Designing an antibody Fv against Nse1

The starting design is an antibody Fv with no reliably predicted way of sitting on its target, non-structural maintenance of chromosomes element 1 (Nse1) from Schizosaccharomyces pombe.

Starting design: VH: QVQLQQSGPRLVRPSQTLSLTCAISGDSVSSNSVAWSWIRQSPSRGLEWLGRTYYRSKWYYDYAVSVKSRITVNPDTSRNQFTLQLNSVTPEDTALYYCARDQGIAAAGLYYFDYWGQGTLVTVSS VL: QSALTQPASVSGSPGQSITISCTGTSSDVGGYNFVSWYQQHPDKAPKVLLYEVSNRPSGVSSRFSGSKSGNTASLTISGLQAEDQADYHCSSYTYSYTYVFGGGTKLTVL

Target: MEKERQDGLSDKHKFILQYIMCRTAGVDNEQVRELVQEQYGETATVEDVINELNNSLHNFDFKIKRVQDQLDGRLTLHFQNLSGDPVSQMATPYPPVQIELMRKIIEWIMKCDDYQYSLTTLQIQKLSRKEMGLAPSVIESHLHTFERDGWLRQREGIWTFTNHALAELDAYLHNEYESNLYECNACREIVIAGYVCDCGYCLHVYCCKHLAHVNCINCNTPWANATVIGRW

Predicted starting complex, target first:
């Protein structure tokens, strides 16, 4: 425990906080663990330091969230603003047209058919022309900006949310898209890469592989027969 | 540092409700990274996990099968605490009761109890 | 009745190594790597020694180690010391998203 606590946070806590804040796309949990051990000694844990930071940050509507990748389980830490409209806040440096495009992309991803939670570049171009009147070349520029800034990721032209975006949008997605959401029965986080059983139970890819019996605990149907969520 | 402070009556008559409170400092009962469990200990059964509550998009509750029909674990965000209620108690519910912070339901949960309350010995007798 | 089976007692002399077993099923110890071990001195709350079978929290001596094979997890205490005299409990997460504990083992240091 840092003995020089002032105004709720020690200098060592502030250093850890700044380290995480400066890395907006998220910070590897193991890198933060190493820093915590360097600053506080071998008895300190990431969990304790993050909890102490969050107790102070909560009064200002901020939080550090630990996020597990839905495919491989890699842990990252993300600084979040809990106040207001998260889409407007995450898109603050963008012109109004880009803010509106981000809102539309979120909607289009969440309302995808067939549990895909992802869109091709062509789909985004077609939807943005139809609903916003934007040219395809303008869309490519905007998608590159969103990818560079860590809000969207793509593989072979298939776009979806980053782990950072999921952390920032968590409350927004629950509030605005509750009927389009799946939550993991093992960890209760939103699923955009995973499986859903016919009975409605749902797991992330990682959680299914590492935390679940081979059959759904609710209906005893094999997870191998479940419907795939996401394109991964 | 997280600390869990327990309170509640130490003597309960059979058929009544056992009620205990666990006050949390150094963390929030609504933290989305942990859960809050009740565990009891008796000479005949050792340690026995009873149930937990935790917040994600809403409040969730998990209870051990052995007590599921009689147990309620309730959070209180305004006081930063959580309670155990166990209905229709019998002398077999005499035990040392602990609250604990549960690492098992967060993203990348570690599935162990890292902080424990001091314990409350509850005797069920007439 | 505990869900996991531990020996009721074990004993050892200072400097020796001892091993405490914890046997469960394919739905808990055998199915997950979420086995944890707790040390409990008289009149004290349990304190975690190991989690995820073999990981030590900061501040726990390297004399405590853990392993698992099939449905059985093991806690090994090397270089036994007088202050190791305590009760030891194992726990596992289950496929029902609950926890189970062993019956506990009383370690006597001779």
């Amino acid at each position: 425990m840092e003995k020089e606590r002032q105004d709720g946070l020690s200098d060592k806590h502030k250093f850890i906080l700044q380290y995480i804040m400066c890395r907006t796309a998220g910070v590897d949990n193991e890198q933060v663990r190493e820093l915590v051990q360097e600053q506080y000694g071998e008895t300190a844990t990431v969990e304790d330091v993050i909890n102490e930071l969050n107790n102070s940050l909560h009064n200002f509507d901020f939080k550090i969230k630990r996020v597990q990748d839905q495919l491989d389980g890699r842990l990252t830490l993300h600084f979040q603003n809990l106040s207001g409209d998260p889409v407007s806040q995450m898109a603050t440096p963008y012109p109004p047209v880009q803010i509106e495009l981000m809102r539309k992309i979120i909607e289009w991803i969440m309302k995808c058919d067939d549990y895909q939670y992802s869109l091709t570049t062509l789909q985004i171009q077609k939807l943005s022309r139809k609903e916003m009147g934007l040219a395809p070349s303008v869309i490519e520029s905007h998608l590159h900006t969103f990818e560079r800034d860590g809000w969207l990721r793509q593989r072979e032209g298939i776009w979806t949310f980053t782990n950072h975006a999921l952390a920032e949008l968590d409350a927004y997605l629950h509030n605005e898209y509750e009927s389009n959401l799946y939550e993991c029965n093992a960890c209760r986080e939103i699923v955009i890469a995973g499986y859903v059983c016919d009975c409605g139970y749902c797991l992330h890819v990682y959680c299914c592989k590492h935390l679940a019996h081979v059959n759904c605990i609710n209906c005893n149907t094999p997870w191998a027969n479940a419907t795939v969520i996401g394109r991964w | 540092q997280v600390q869990l402070q327990q309170s509640g009556p130490r003597l309960v008559r059979p058929s009544q409700t056992l009620s205990l409170t666990c006050a949390i400092s150094g963390d929030s009962v609504s933290s989305n990274s942990v859960a809050w469990s009740w565990i009891r200990q008796s000479p005949s059964r050792g340690l026995e996990w009873l149930g937990r509550t935790y917040y994600r998009s809403k409040w969730y509750y998990d209870y051990a099968v052995s007590v599921k029909s009689r147990i309620t674990v309730n959070p209180d965000t305004s006081r930063n605490q959580f309670t155990l209620q166990l209905n229709s108690v019998t002398p077999e519910d005499t035990a040392l009761y602990y609250c604990a912070r549960d690492q098992g339901i967060a993203a990348a949960g570690l599935y162990y109890f890292d902080y424990w309350g001091q314990g409350t010995l509850v005797t069920v007798s007439s | 009745q505990s869900a996991l089976t531990q020996p009721a007692s074990v004993s050892g002399s200072p400097g020796q190594s001892i091993t405490i077993s914890c046997t469960g099923t394919s739905s808990d110890v055998g199915g997950y790597n979420f086995v944890s071990w707790y040390q409990q001195h008289p009149d004290k709350a349990p304190k975690v020694l190991l989690y995820e079978v073999s990981n030590r929290p900061s501040g726990v001596s390297s004399r405590f180690s853990g392993s698992k094979s099939g449905n059985t997890a093991s806690l090994t205490i090397s270089g036994l010391q007088a202050e190791d005299q305590a009760d030891y409990h194992c726990s596992s997460y289950t496929y029902s998203y609950t926890y189970v504990f062993g019956g506990g083992t009383k370690l006597t240091v001779l």

Nothing here was measured in a laboratory: every structure and every outcome is a computed prediction. Binder residues are marked VH or VL, and numbering runs sequentially along each chain rather than following an antibody scheme.

1. VH Gly104Trp + VL Tyr95Thr + VL Tyr97Ser adds bulk to CDR-H3 and trims CDR-L3, at positions with no dependable contacts. Would ordering this mutant give me a better binder than the starting design? No, it is predicted to be worse. The Fv still has no settled placement, so contacts cannot explain the decline.

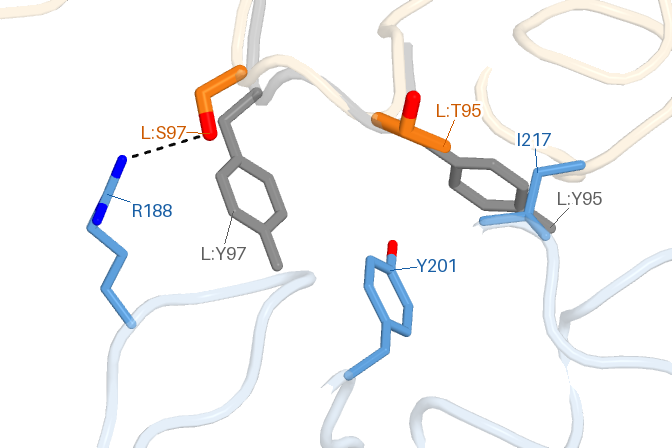
VL Tyr95Thr + VL Tyr97Ser near target Arg188, Tyr201 and Ile217, with the old binder laid onto the new pose, old side chains gray, new ones orange and target residues blue. Dashes in these pictures mark polar contacts in a single prediction; the text follows the consensus of the predictions, so the two can differ.

2. VH Asp27His + VH Asn32Glu + VH Ser33Gln changes CDR-H1 residues that likewise have no defined partners. Is it correct to say that this mutant outperforms the starting design? No, it is predicted to underperform. Its placement is too uncertain to suggest why, and the starting design stays.

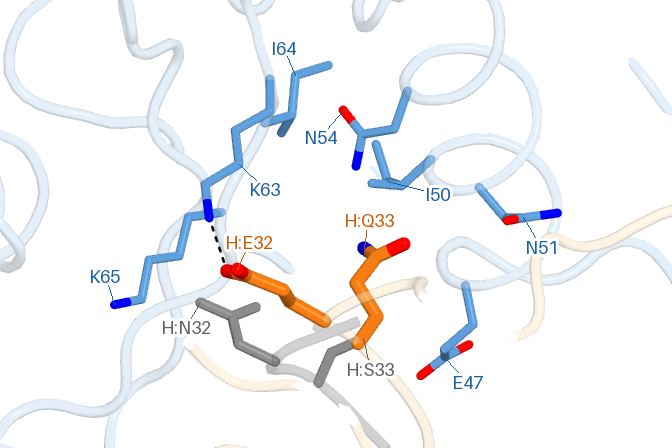
VH Asn32Glu + VH Ser33Gln with target Asn51, Asn54, Lys63 and Lys65.

3. VH Asn32Asp + VH Gly109Phe + VL Tyr95Thr + VL Tyr97Ser again alters residues without established contacts. Where does this mutant land relative to the starting design? Above it in predicted binding, and the edits are carried forward. A pose emerges in which VH Asp32 forms a salt bridge with target Lys63 and VH Phe109 rests against target Tyr206 and His210. VL Thr95 only grazes target Ile217, and VL Ser97 has no lasting partner. The charge pair and aromatic packing probably anchor the Fv, though no edit is tested alone.

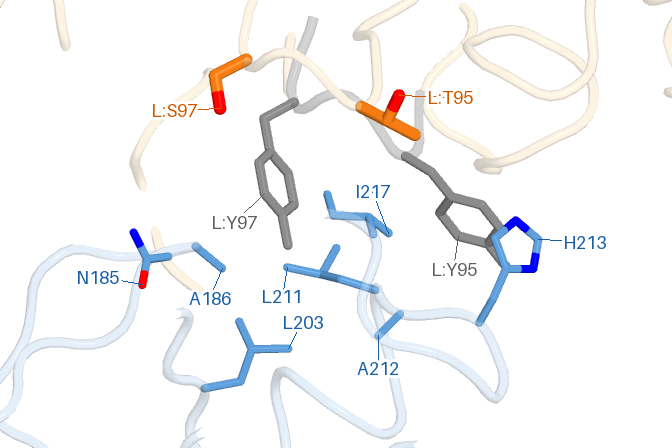
VL Tyr95Thr + VL Tyr97Ser with target Leu211, His213 and Ile217.

4. VH Ser31Asp + VH Tyr61Asp + VH Ala107Asp replaces two residues with no stable contact and an alanine lying against target Gln68. Is binding tighter, looser or the same compared with the best design so far? Looser, by prediction, so the edits are dropped. The pose becomes uncertain. One plausible cause is VH Asp107, since a charge in a snug site must shed water and may find no partner.

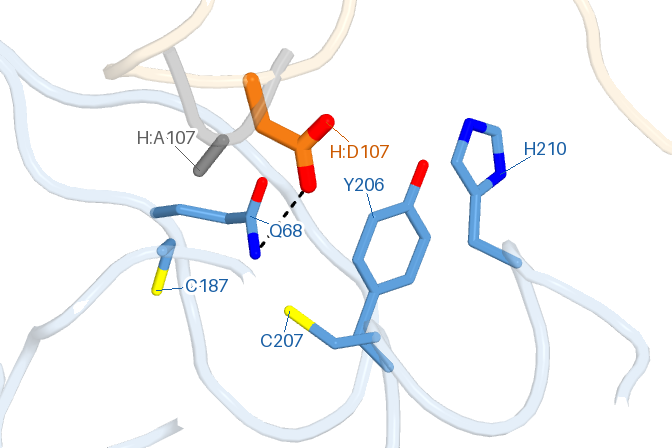
VH Ala107Asp with target Gln68, Cys187, Tyr206 and His210.

5. VH Ser31Asp + VH Tyr61Asp + VL Ser97Asp puts acids at positions that make no consistent contact. Would ordering it give me a better binder than I have now? Yes, a slightly better one is predicted, and the edits are kept. VH Asp31 brushes target Asn51 and Lys63, VL Asp97 brushes target Tyr201 and Ile217, and VH Asp61 stays free. These faint contacts explain little, but tolerance of the two VH edits casts further suspicion on VH Asp107 in mutant 4.

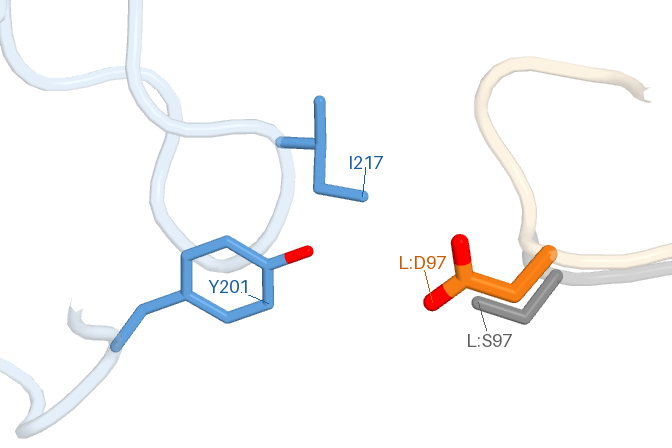
VL Ser97Asp with target Tyr201 and Ile217.

6. VH Arg56Trp + VH Phe109Asp replaces a CDR-H2 arginine that lies against target Arg188 and pairs with Glu189, and a ring nestled among target Gln68, Tyr206, Cys207 and His210. Does this mutant outperform the best design so far? No, predicted performance is on par, and it is set aside. The Fv docks differently, with VH Trp56 along target Arg129 to Gly133 and VH Asp109 hydrogen-bonded to target Ser137. The tie therefore does not show that the original site accepts these residues.

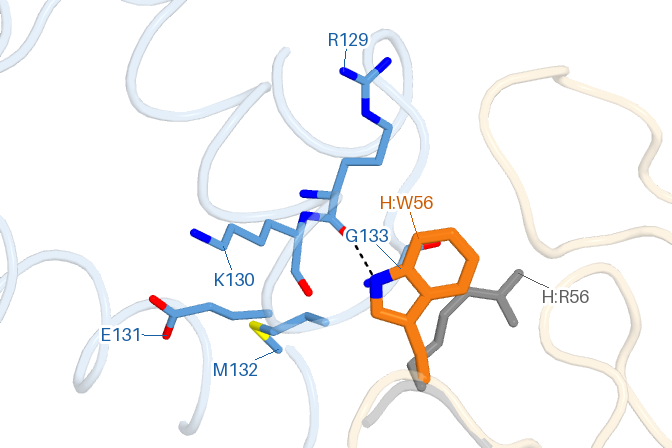
VH Arg56Trp with target Arg129 to Gly133, the old binder laid onto the new pose.

7. VH Ala108Phe + VH Phe109Ile + VL Thr95Gln changes an alanine skimming target Arg66, Gln68 and Leu75, the same nestled ring, and a threonine against target His213. Where does it land relative to the best design so far? Below it in the prediction, and it is discarded. No reliable pose remains. Crowding at VH 108 or loss of the flat ring at VH 109 could be responsible, but the edits cannot be separated.

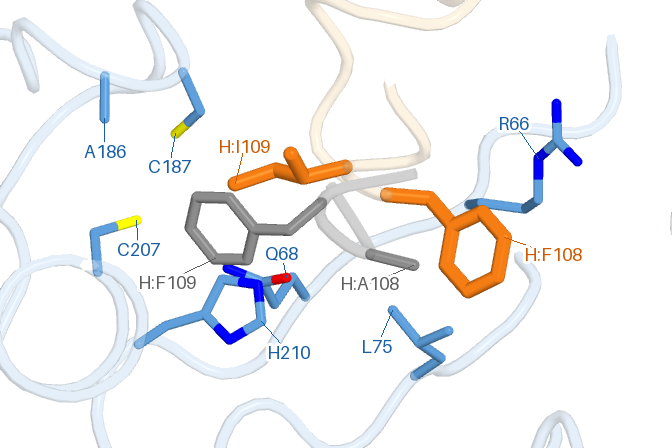
VH Ala108Phe + VH Phe109Ile with target Arg66, Gln68, Leu75 and His210.

8. VH Ser57Arg + VH Ala106Asp + VL Asp97Ser replaces a serine hydrogen-bonded to target Asp170 and His174, an unengaged alanine, and an aspartate grazing target Tyr201 and Ile217. Tighter, looser or the same binding? About the same, as computed, so nothing is kept. VH Arg57 forms salt bridges with target Asp170, Glu183 and Glu189, and VH Asp106 with target Arg66. However, VH Arg57 nears the like-charged target Lys65, the pose shifts, and VH Arg56, Tyr60 and Phe109 lose contact with target Glu189, Glu183 and Tyr206, respectively. Gains and losses may cancel.

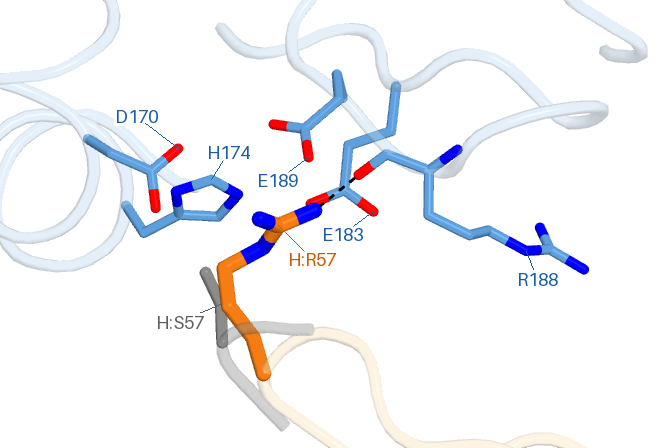
VH Ser57Arg with target Asp170, His174, Glu183 and Glu189.

9. VH Ala106Val + VH Ala107Gly changes neighboring CDR-H3 alanines, the first unengaged and the second lightly touching target Arg66, Gln68 and Leu75. Would ordering it give me a better binder? No, an equivalent one is expected, and the alanines stay. VH Val106 packs against target Arg66 and Val67, while VH Gly107 just reaches target Cys187. Glycine's flexibility may offset the added packing.

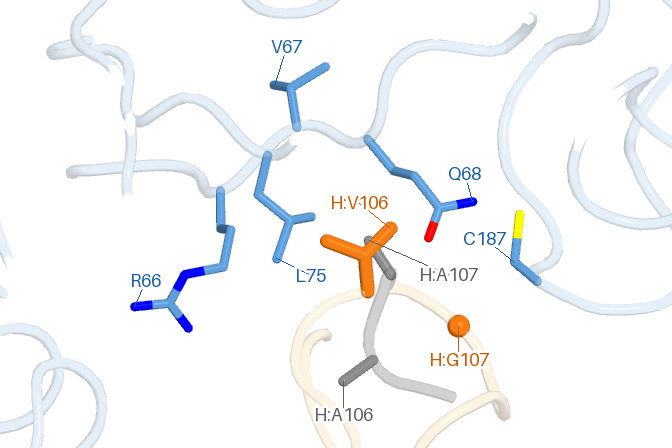
VH Ala106Val + VH Ala107Gly with target Arg66, Val67 and Cys187.

10. VH Ser33Asp + VL Glu52Lys + VL Asp97Ser changes two residues without lasting contacts and the aspartate grazing target Tyr201 and Ile217. Is it correct that this mutant outperforms the best design so far? Yes, slightly, according to the prediction, and it is carried forward. VH Asp33 pairs with target Lys63 and Lys65, VH Asp32 now also reaches that Lys65, and VH Ala108 packs against target Leu75. Neither new VL residue engages the target, so matching the lysines' charge is the likeliest explanation.

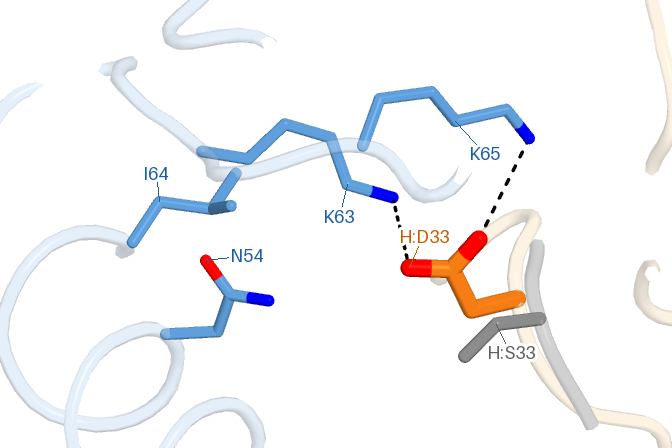
VH Ser33Asp with target Asn54, Lys63 and Lys65.

11. VH Ser28Arg + VH Asp33Ser + VH Val34Tyr + VH Ala106Thr + VL Lys52Glu removes the aspartate just paired with those lysines. Of the other old residues, VH Ser28 skims target His58, VH Ala106 skims target Arg66, and the rest are unengaged. Where does this mutant land relative to the best design so far? Above it in modelled binding, and all its edits are kept. VH Arg28 lies against target His58, VH Tyr34 brushes target Glu47 and Arg66, and VH Ser33 brushes that Arg66 too. VH Thr106 and VL Glu52 have no stable partners. Larger CDR-H1 side chains may fit well enough to outweigh the lost salt bridges, including those from VH Asp31 to target Lys63 and VH Asp32 to target Lys65.

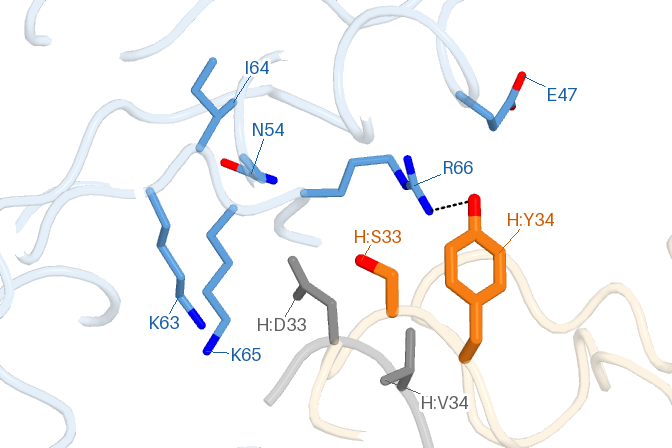
VH Asp33Ser + VH Val34Tyr with target Glu47, Lys63, Lys65 and Arg66.

12. VH Thr106Ala + VL Phe34Tyr + VL Tyr93Trp alters two unengaged residues and a CDR-L1 phenylalanine packed against target His210 and Leu211. Is the verdict tighter, looser or the same? Looser, by prediction, and the mutant is dropped. VL Tyr34 merely grazes target His210, VL Trp93 finds no partner, and VH Ala106 makes only faint contacts. The pose shifts, adding polar contacts but pulling VH Ala107 and Phe109 off target Gln68. The added hydroxyl at VL 34 may suit its partly nonpolar patch poorly.

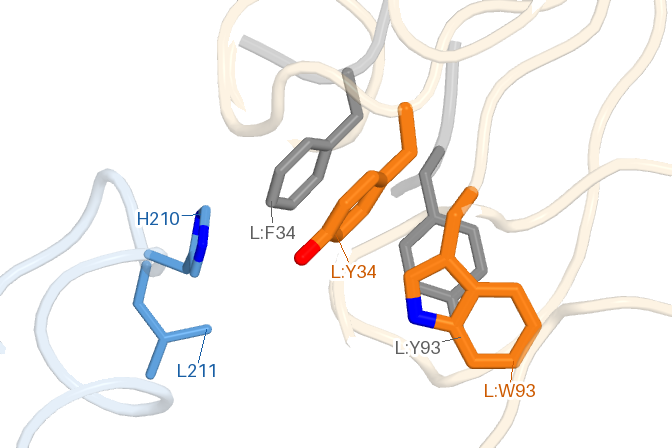
VL Phe34Tyr + VL Tyr93Trp with target His210 and Leu211.

13. VH Asp31Ser + VH Ser57Arg + VH Thr106Ala replaces an aspartate brushing target Asn51, a serine that hydrogen-bonds to target Asp170 and rests on His174, and a free threonine. Would ordering it give me a better binder? Yes, a better one is predicted, and it becomes the best design so far. VH Arg57 bridges to target Asp170, Glu183 and Glu189 and hydrogen-bonds to target His174 and the Arg188 backbone. The other edited positions gain no contacts. Arginine's long, positive side chain probably suits this acidic cluster despite nearby target Lys65, although mutant 8 suggests that the benefit depends on the accompanying residues.

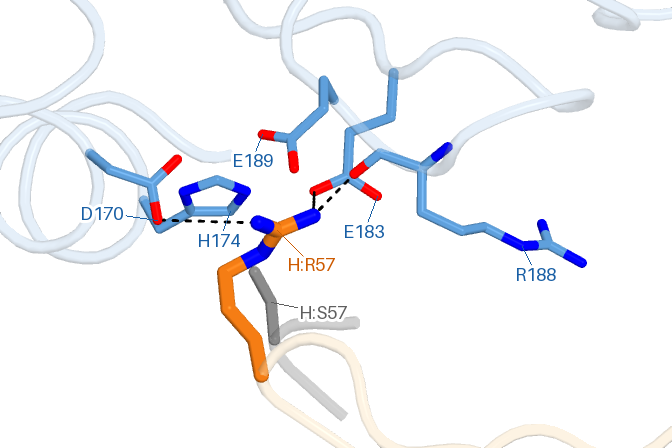
VH Ser57Arg with target Asp170, His174, Glu183, Arg188 and Glu189.

14. VH Arg28Leu + VH Tyr60Gln + VH Phe109Met replaces an arginine on target His58, a tyrosine on target Arg188, and the ring on target Tyr206, Cys207 and His210. Does this mutant outperform the best design so far? No, it is predicted to underperform by a wide margin and is discarded. VH Leu28 and Met109 still pack, but VH Gln60 loses contact. In the shifted pose, VH Arg56 also loses its packing on target Arg188, and VH Arg57 its hydrogen bond to that backbone. Loosening CDR-H2 around this arginine is a plausible cause, though no single edit can be blamed.

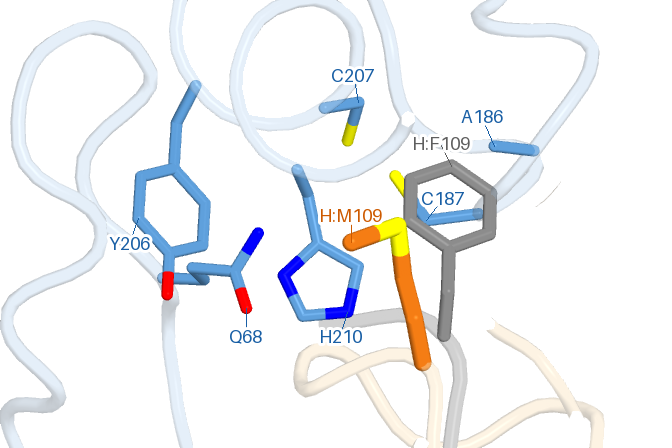
VH Phe109Met with target Cys187, Tyr206, Cys207 and His210, the old binder laid onto the new pose.

15. VH Ser31Asp + VH Ala106Asp changes a serine just touching target Asn51 and an alanine with no regular partner. Where does it land relative to the best design so far? Below it in computed binding, so neither edit stays. VH Asp106 forms a salt bridge with target Arg66, while VH Asp31 is unengaged. The contacts do not explain the drop, though the bridge may fail to repay the cost of stripping water from the charges.

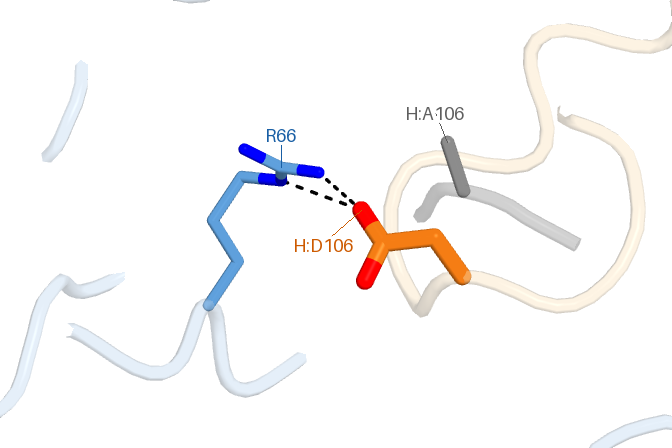
VH Ala106Asp with target Arg66.

16. VH Gln103Arg + VH Ala107Pro changes an unengaged CDR-H3 glutamine and an alanine skimming target Gln68 and Leu75. Tighter, looser or the same binding? Tighter, by prediction, and both edits are kept. VH Arg103 forms salt bridges with target Glu47 and Asp48, and VH Pro107 packs against target Arg66 and Leu75. VH Asp27 and Arg28 gain hydrogen bonds to target Asn55 as VH Gly26 loses its own. Charge matching and a stiffer loop may both contribute.

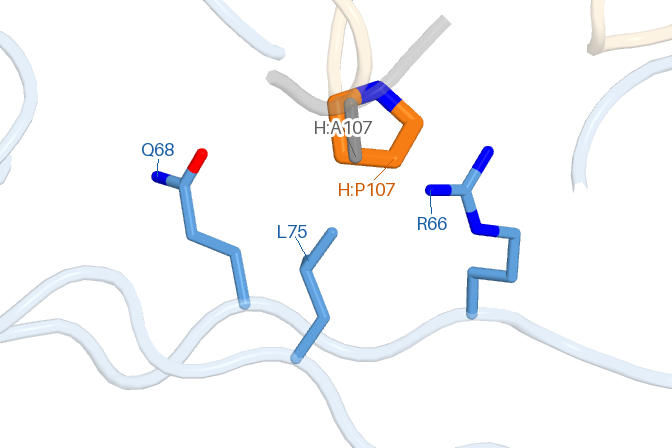
VH Ala107Pro with target Arg66, Gln68 and Leu75.

Mutant 16 is the best design overall, with a confidently modelled interface and far better predicted binding than the start. It carries VH Ser28Arg + Asn32Asp + Val34Tyr + Ser57Arg + Tyr61Asp + Gln103Arg + Ala107Pro + Gly109Phe, and VL Tyr95Thr + Tyr97Ser.

Final design: VH: QVQLQQSGPRLVRPSQTLSLTCAISGDRVSSDSYAWSWIRQSPSRGLEWLGRTYYRRKWYDDYAVSVKSRITVNPDTSRNQFTLQLNSVTPEDTALYYCARDRGIAPAFLYYFDYWGQGTLVTVSS VL: QSALTQPASVSGSPGQSITISCTGTSSDVGGYNFVSWYQQHPDKAPKVLLYEVSNRPSGVSSRFSGSKSGNTASLTISGLQAEDQADYHCSSYTTSSTYVFGGGTKLTVL

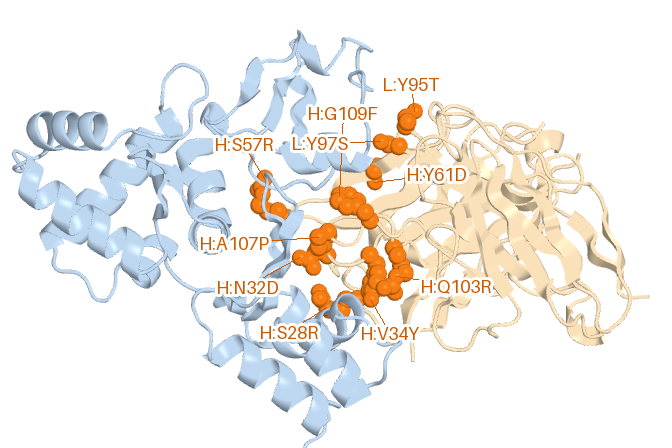
The whole final complex, with the target pale blue, the binder pale orange and side chains that differ from the start as orange spheres.

The predictions favor an interface carried mainly by VH, with charges matched patch by patch. That means arginine at VH 103 for target Glu47 and Asp48, arginine at VH 57 for target Glu183 and His174, and aspartate at VH 32 for target Lys63. Along the target helix bearing Asn51, Asn55 and His58, they favor side chains that hydrogen-bond or pack, such as VH Asp27, Arg28 and Tyr34.

They also favor keeping VH Tyr54, Arg56 and Tyr60 around target Arg188, a compact proline at VH 107 against target Arg66 and Leu75, and phenylalanines at VH 109 and VL 34 against target His210, with VL Tyr32 on target Leu211. The changes to avoid, each seen only alongside other edits, are aspartate at VH 106 or 107, bulk at VH 108, a hydroxyl on the VL 34 ring, and loss of the rings at VH 60 or 109. An extra salt bridge does not by itself ensure better predicted binding, particularly when the pose shifts and existing packing is lost.